# Fitting a nanobody to a nitroreductase surface

A phenylalanine at the end of a helix marks this site on the target, a nitroreductase domain-containing protein from Actinomycetota. Around it lie nonpolar side chains, a short loop and a second helix bearing a lysine. Nothing here is measured in the laboratory: structures and binding effects alike are computed predictions.

Target sequence: MSVHHKPASTDAKLHELIANRWSPRSFNPEHTLTDSEITSLLEAARWAPSSMNAQPWRFLVGKRGDKNFSALVSTLKDTNTQWSPNSSAIILVAVTAENISKIEIFDAGLAVAALCLQATAMGLHTHQMGGFSKSKVKEVFSLPDNVEPVVLINVGQISDPTNLSQALKERELAPRSRKTLSELTLKGLE

Starting nanobody: QVQLVESGGGLVQPGGSLRLSCAASGFTSSLVIMAWFRQAPGKEREGVSWLNLELGFTTYVDSVKDRFTISRHNANNTVYLQMNMLKPEDTAIYYCAALEEYRPARKPEAYAYWGQGTQVTVSS

Predicted complex (target, then binder):
């Protein structure tokens, strides 16, 4: 089966990993991840920078077929239930700190970005989800107040989008777009 | 045969301490959560404390926070509830419960496996 690509449309030179990373929903339900592959993803996240080297990120890995994966799937909202269970793994990214602030969330984003680029380098794909119940995650895993869920990351091998609903298939096949640099740059670039 | 067996209940004065134990045996798959519930006379069974056996996290209802500690034995499937600074309001039958699969676990209806209960009485 051919892997479809959606490279960035850009006026600038980008490293190929940055240009080629995108967020599919069409995962191969027969693909599995090895512990070595999961370790490589987590290592990439582990070497992300953080404020004061606090390393506030915490990861919970569910591989399809295990109890963690089933539990994470149970927390999904709406349309995410239609496609996310086909991924090879779901990784919960949480943060911990004495007092959780925007700084810990920012640092988690750095770790997540590194993980996603590592997956791209390995021929895998990722899709971050905010469409899940954080309160249900905390209840299901009995997480204390100082462990705050941030995002779920699907990881897997991309597949043919024909099994997605029509609406999701249209999103999957649509070209990627971004706001212009002038819209995103408050000052200092002409 | 799946069993949860509580022990350690008794009569204690206000401000005293008790340590409850729950020994789990006969399970064919790994437990994910073990929990303590309690039922006071005339009241519904309510959650007290939860231990995620895979992750090591613990949680508590507000009324027992900082007074009760849930923990586990390193060598076997035994969970403890250390109860300090006991109050008459803590008087209840205490039950151990367990889950083999993750689900919302704060309510008694989530649990298929229960111990027989152990009585804790706090009175002057």
């Amino acid at each position: 089966m051919s892997v479809h690509h959606k490279p960035a449309s850009t006026d600038a030179k980008l490293h190929e990993l940055i240009a080629n990373r995108w967020s599919p929903r069409s995962f191969n339900p027969e693909h599995t991840l090895t512990d070595s592959e999961i370790t490589s993803l987590l290592e990439a996240a582990r070497w992300a920078p953080s404020s004061m080297n606090a390393q506030p990120w915490r990861f919970l890995v569910g591989k399809r077929g295990d109890k963690n994966f089933s539990a994470l799937v149970s927390t999904l909202k709406d349309t995410n239930t239609q496609w996310s269970p086909n991924s090879s793994a779901i990784i919960l990214v949480a943060v911990t700190a004495e007092n959780i602030s925007k700084i810990e969330i920012f640092d988690a984003g750095l770790a997540v970005a590194a993980l996603c680029l590592q997956a791209t380098a390995m021929g895998l794909h990722t899709h971050q989800m905010g469409g899940f119940s954080k309160s249900k995650v905390k209840e299901v895993f009995s997480l204390p107040d100082n462990v705050e869920p941030v995002v779920l990351i699907n990881v897997g091998q991309i597949s043919d989008p024909t099994n997605l609903s029509q609406a999701l298939k249209e999103r999957e096949l649509a070209p990627r777009s971004r706001k212009t640099l002038s819209e995103l740059t408050l000052k200092g670039l002409e | 045969q799946v069993q949860l067996v509580e022990s350690g209940g008794g009569l204690v004065q206000p401000g005293g301490s008790l340590r409850l134990s729950c020994a789990a045996s006969g399970f064919t798959s790994s437990l994910v959560i073990m929990a303590w519930f309690r039922q006071a006379p005339g009241k519904e069974r309510e959650g007290v404390s939860w231990l995620n056996l895979e992750l090591g996290f613990t949680t508590y209802v507000d009324s027992v926070k900082d007074r009760f500690t849930i923990s586990r034995h390193n060598a076997n499937n035994t969970v403890y509830l250390q109860m300090n600074m006991l109050k008459p309001e803590d008087t209840a039958i205490y039950y151990c419960a367990a889950l083999e699969e993750y689900r919302p676990a704060r309510k008694p209806e989530a649990y298929a496996y229960w111990g027989q209960g152990t009585q804790v009485t706090v009175s002057s």

Residues are numbered sequentially along each chain, without an antibody numbering scheme. Each mutant is made from and compared with the reference, meaning the best design so far.

## CDR3 and CDR2 around target F141

Problem: In the binder's CDR3, Y102 rests against target A71, V140 and F141, and R106 against E139. Does Y102L with R106N undermine what the reference does well?

Solution: Yes, predicted binding falls sharply. The model cannot place this mutant reliably, so its contacts are unknown. Leucine may cover the nonpolar patch less well than a ring, but either substitution could be responsible.

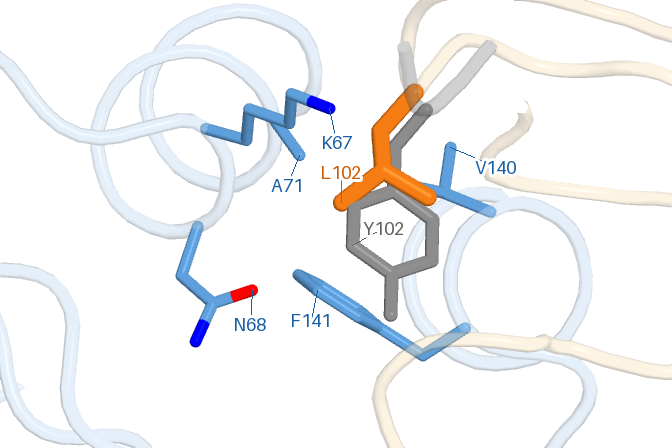
Y102L near target K67, N68, A71, V140 and F141, with the old side chain gray, the new one orange and target residues blue. Throughout, dashed lines are the polar contacts of just the one model drawn; some don't hold up in repeat predictions, and the text doesn't count them.

Problem: Binder A105, in CDR3, only grazes target E139. What is A105V likely to do to binding?

Solution: Likely diminish it greatly. No dependable pose emerges, and so slight an original contact does not explain the loss. The loop, in its present sequence, may accommodate a branched side chain poorly.

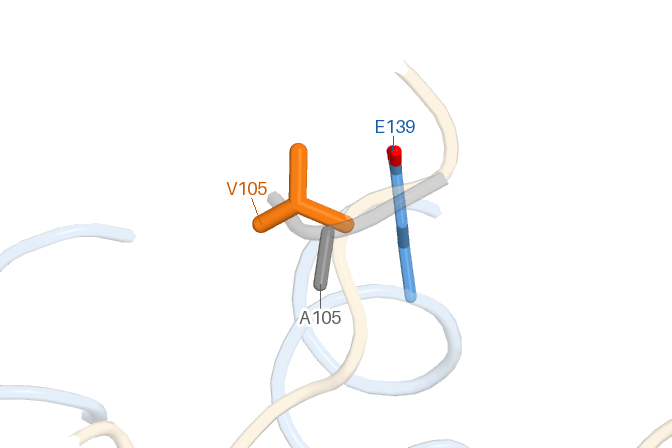
A105V beside target E139, overlaid on the reference pose.

Problem: Binder F57, in CDR2, lies against target L143, P144 and V147, while P104, in CDR3, meets K136, E139 and V140. Is F57P with P104A an improvement?

Solution: No, it is a large predicted step backward, with no clear binding geometry. Losing an aromatic ring could cost nonpolar contact, and adding or removing proline could reshape either loop. The effects cannot be separated.

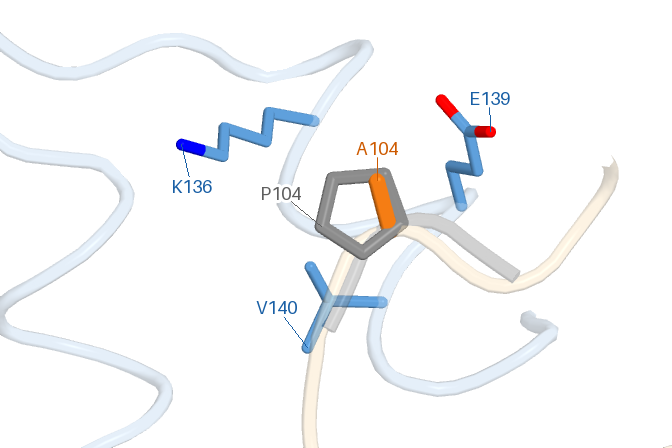
P104A with target K136, E139 and V140, overlaid on the reference pose.

Problem: Binder N52, in CDR2, hydrogen-bonds to the backbone of target F141. Is the N52I mutant a tighter or a looser binder than the reference?

Solution: Much looser, by prediction, and its placement is uncertain. Isoleucine is close to asparagine in size but has no polar side-chain group, so it probably leaves the target backbone without a partner.

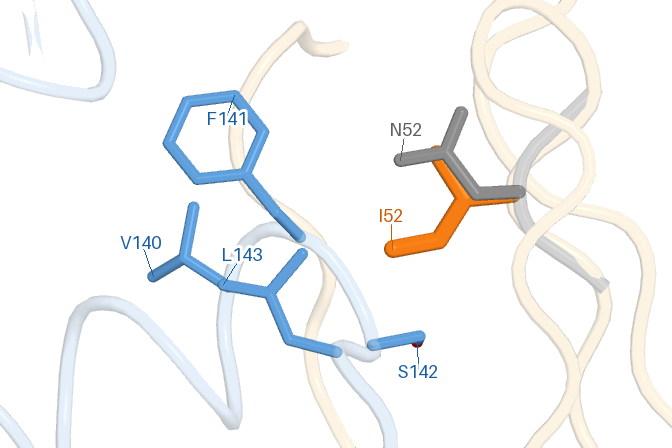
N52I with target V140, F141, S142 and L143, overlaid on the reference pose.

## The patch at target A71, V140 and F141

Problem: Binder Y102 spans target A71 on one helix and V140 and F141 on the other. Does Y102W undermine that fit?

Solution: Yes, the computed loss is severe, and no pose can be trusted. Aromatic character alone appears insufficient: tryptophan's larger double ring may not fit where tyrosine does.

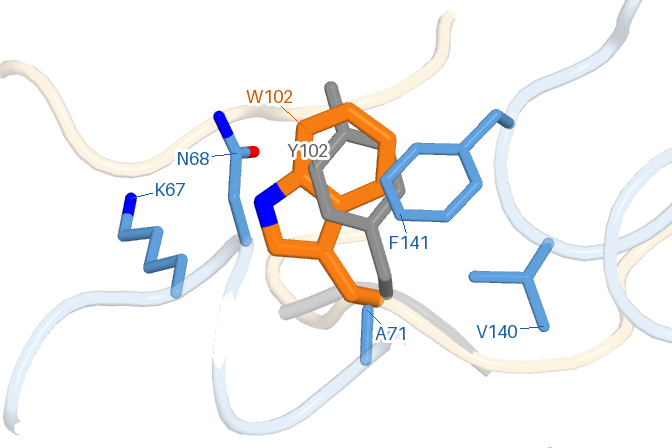
Y102W among target K67, N68, A71, V140 and F141.

Problem: Y102P replaces the same binder ring, over target A71, V140 and F141, with proline. What is it likely to do to binding?

Solution: Likely weaken it drastically. The new contacts are unresolved, but proline has little reach and restricts the backbone, so it could both uncover the patch and distort CDR3.

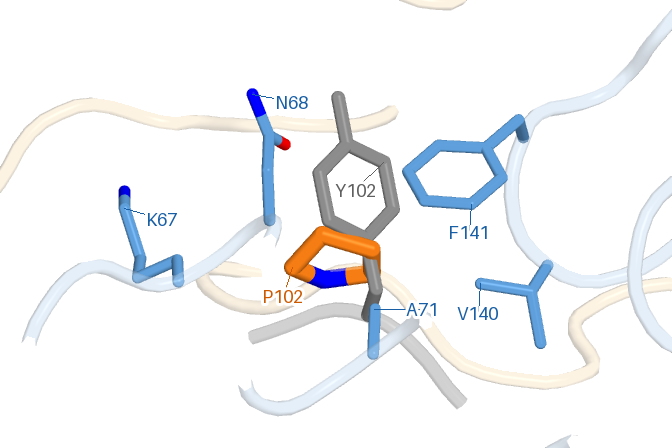
Y102P among target K67, N68, A71, V140 and F141.

## The K67 rim and the center of the site

Problem: Binder S29, in CDR1, brushes target K67, and R103, in CDR3, brushes V140. Does S29R with R103F improve on the reference?

Solution: No, it is predicted to be far worse and finds no settled placement. Arginine near K67 could bring like charges together, while phenylalanine could alter CDR3. Neither is tested alone.

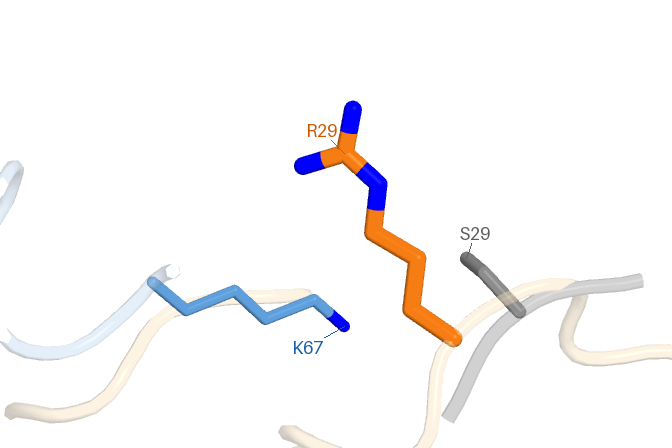
S29R near target K67, overlaid on the reference pose.

Problem: Binder S29 sits lightly against target K67, and N52 bonds to the F141 backbone. Does S29W with N52M give a tighter or a looser binder?

Solution: A much looser one is expected, with no reliable contacts to inspect. Methionine cannot reproduce the amide's hydrogen bond, although the bulky tryptophan may also contribute.

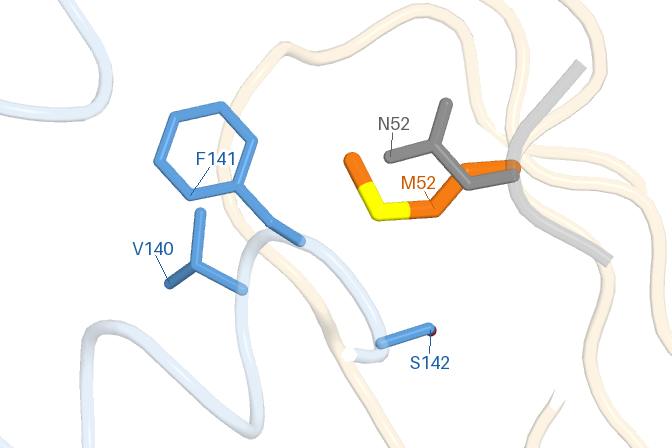
N52M with target V140, F141 and S142, overlaid on the reference pose.

Problem: Y102M puts a flexible chain where the binder's ring meets target A71, V140 and F141. Does it undermine the interface?

Solution: Yes, heavily, according to the model, which leaves the pose in doubt. Methionine is nonpolar, so the patch seems to need a particular shape as well as hydrophobicity.

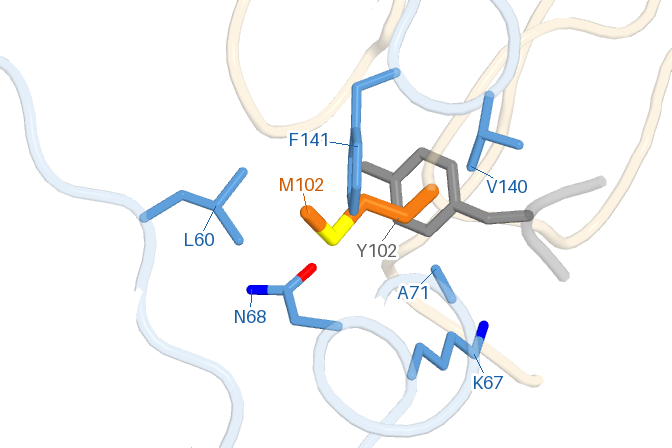
Y102M with target L60, K67, N68, A71, V140 and F141, overlaid on the reference pose.

Problem: Binder Y102 covers target A71, V140 and F141, and P104 leans on K136, E139 and V140. What are Y102F and P104Q together likely to do?

Solution: Likely diminish binding, though less severely than the preceding mutants. The pose is again uncertain. Keeping the ring may soften the loss, which could stem from the missing hydroxyl, the missing proline or both.

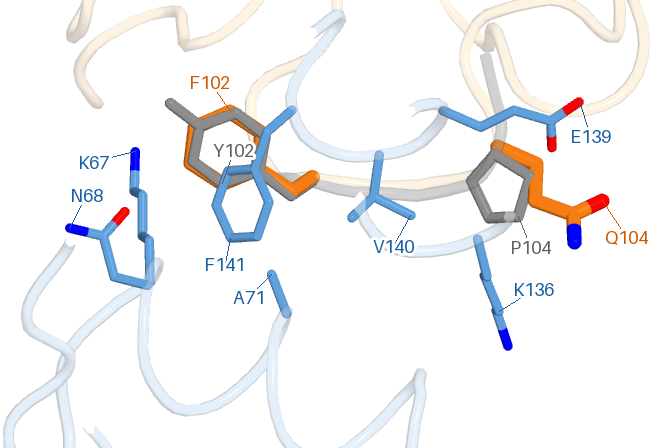
Y102F and P104Q with target K67, N68, A71, K136, E139, V140 and F141.

Problem: N52H exchanges the binder amide that bonds to the backbone of target F141 for a polar ring. Is this an improvement?

Solution: No, it is a major predicted setback, without a credible pose. Histidine can form hydrogen bonds, but this position probably demands asparagine's size and geometry too.

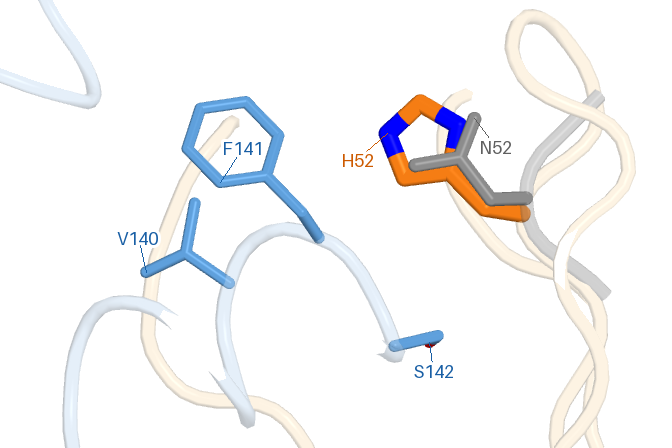
N52H beside target V140, F141 and S142.

Problem: Binder S29 makes only glancing contact with target K67. Is the S29F mutant tighter or looser than the reference?

Solution: Far looser in the prediction, and it cannot be placed with confidence. The old contact does not explain this. Since the mutants carrying arginine or tryptophan here also lose, CDR1 may need a small residue at this position.

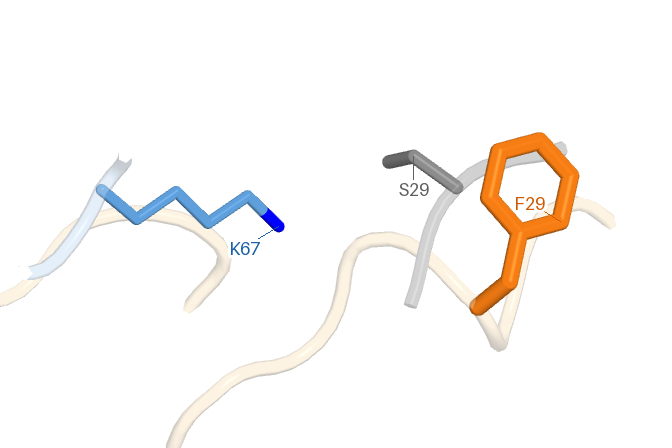
S29F near target K67.

Problem: Y102V offers target A71, V140 and F141 a short, branched side chain in place of the binder's tyrosine. Does it undermine the fit?

Solution: Yes, modelled binding drops steeply and no clear pose remains. Valine is probably too short to bridge the two helices. The starting design is still the reference.

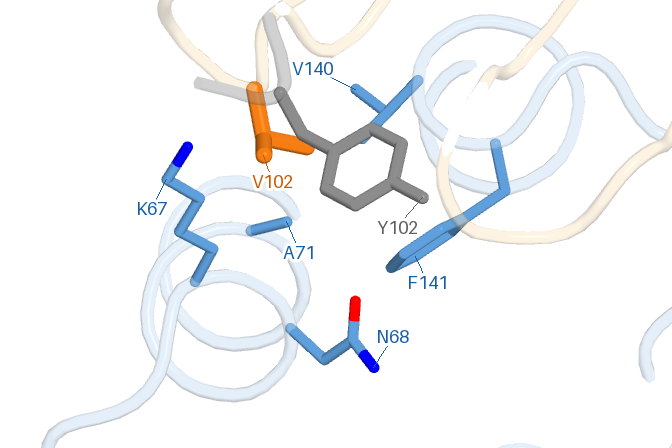
Y102V among target K67, N68, A71, V140 and F141.

## Along the helices at target E139 and K67

Problem: Binder R103, in CDR3, just reaches target V140. What is R103K likely to do to binding?

Solution: Likely enhance it, and this mutant becomes the reference. Lysine touches V140 just as lightly, so that contact does not explain the gain. It keeps the positive charge in a smaller group, which may let the loop settle differently.

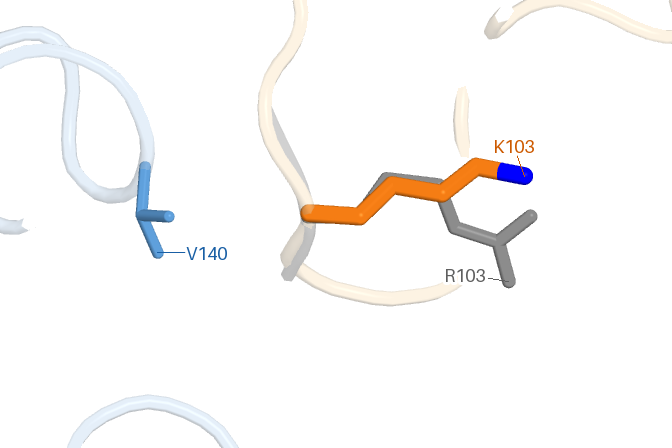
R103K beside target V140.

Problem: In the R103K reference, binder S30 in CDR1 and E100 in CDR3 both skim target K67. Is S30G with E100T an improvement?

Solution: No, it is predicted to be on par, and neither substitution is kept. G30 has no lasting contact, T100 still skims K67, and binder Y102 now rests against that lysine. The old side chains may contribute little, or gains and losses may cancel.

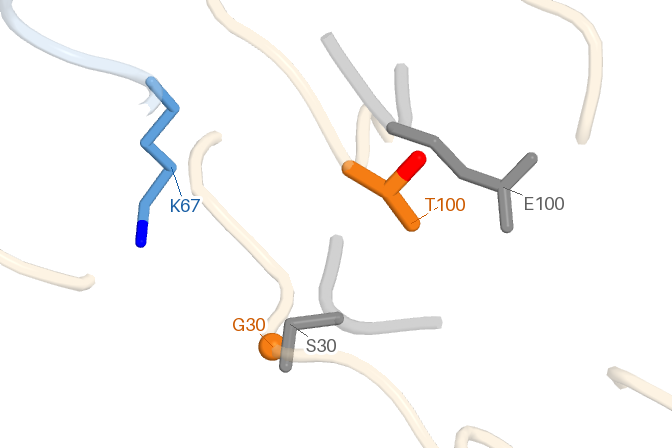
E100T and S30G near target K67.

Problem: With K103 in place, binder A105 hydrogen-bonds through its backbone to target E139. Does A105V make this reference a tighter or a looser binder?

Solution: Tighter, by prediction, and it is carried forward. V105 keeps the backbone bond and adds side-chain contact with E139. Binder T59 gains a hydrogen bond to target S142, while binder P104 loses its packing against K136 and V140, and R106 its packing against E139. The same substitution is strongly unfavorable in the starting design, which differs only at 103, so K103 may position the loop to make room for valine.

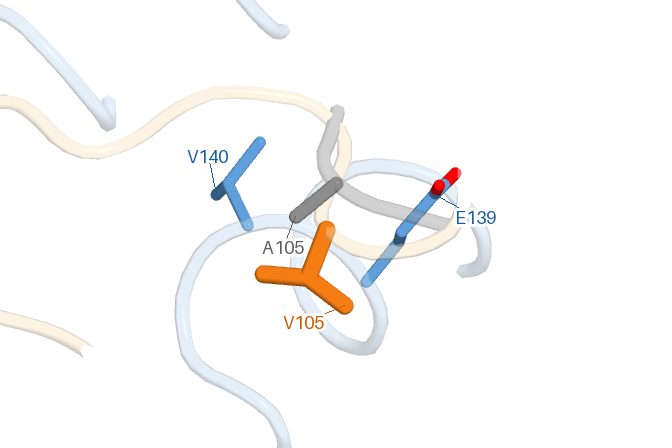
A105V beside target E139 and V140.

Problem: In the reference carrying K103 and V105, binder E54 in CDR2 grazes target N68, and the E100 backbone hydrogen-bonds to target K67. Does E54P with E100D undermine what it does well?

Solution: No, the pair builds on it, improving predicted binding, and both are kept. P54 makes no persistent target contact, and D100 retains the backbone bond. Binder Y102 gains contact with K67, while L55 loses its packing against target F141. Proline may stiffen CDR2, or the shorter acid may leave room for Y102, but neither can be credited alone.

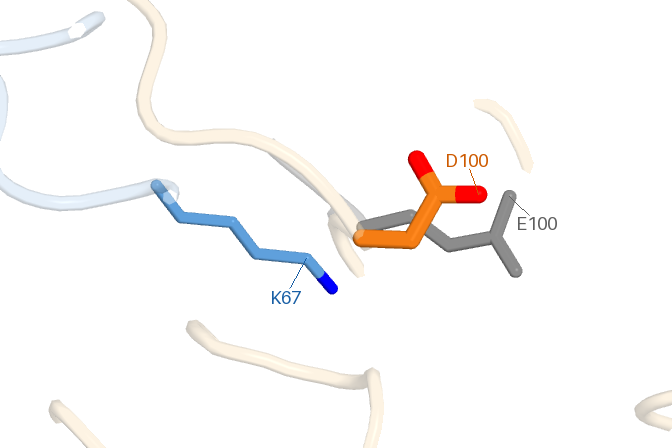
E100D beside target K67.

## The whole interface

The best design carries E54P, E100D, R103K and A105V. It is predicted to bind far better than the start, with a confidently modelled interface.

Final sequence: QVQLVESGGGLVQPGGSLRLSCAASGFTSSLVIMAWFRQAPGKEREGVSWLNLPLGFTTYVDSVKDRFTISRHNANNTVYLQMNMLKPEDTAIYYCAALDEYKPVRKPEAYAYWGQGTQVTVSS

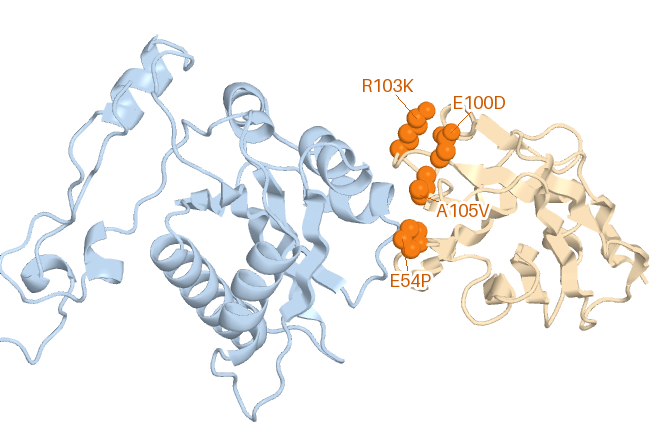
The final complex, with the target pale blue, the binder pale orange and side chains that differ from the start as orange spheres.

The predictions favor a binder that keeps two anchors: tyrosine at 102, across target K67, A71, V140 and F141, and asparagine at 52, bonded to the F141 backbone. Around them, binder F57 covers target L143, P144 and V147, L55 meets L60, T59 bonds to S142, and framework K65 forms a salt bridge with D145, though none of these is tested alone.

The target's charged helix residues are held largely by binder backbone: S30 and D100 bond to K67, and V105 and R106 to E139, with P104 alongside. The favored CDR3 has lysine at 103 and, given that lysine, valine at 105. D100 is favored as a pair with P54.

The predictions argue against replacing either anchor, putting bulk at binder position 29, or changing F57 and P104 together. They also caution against judging a substitution apart from its neighbors in the loop.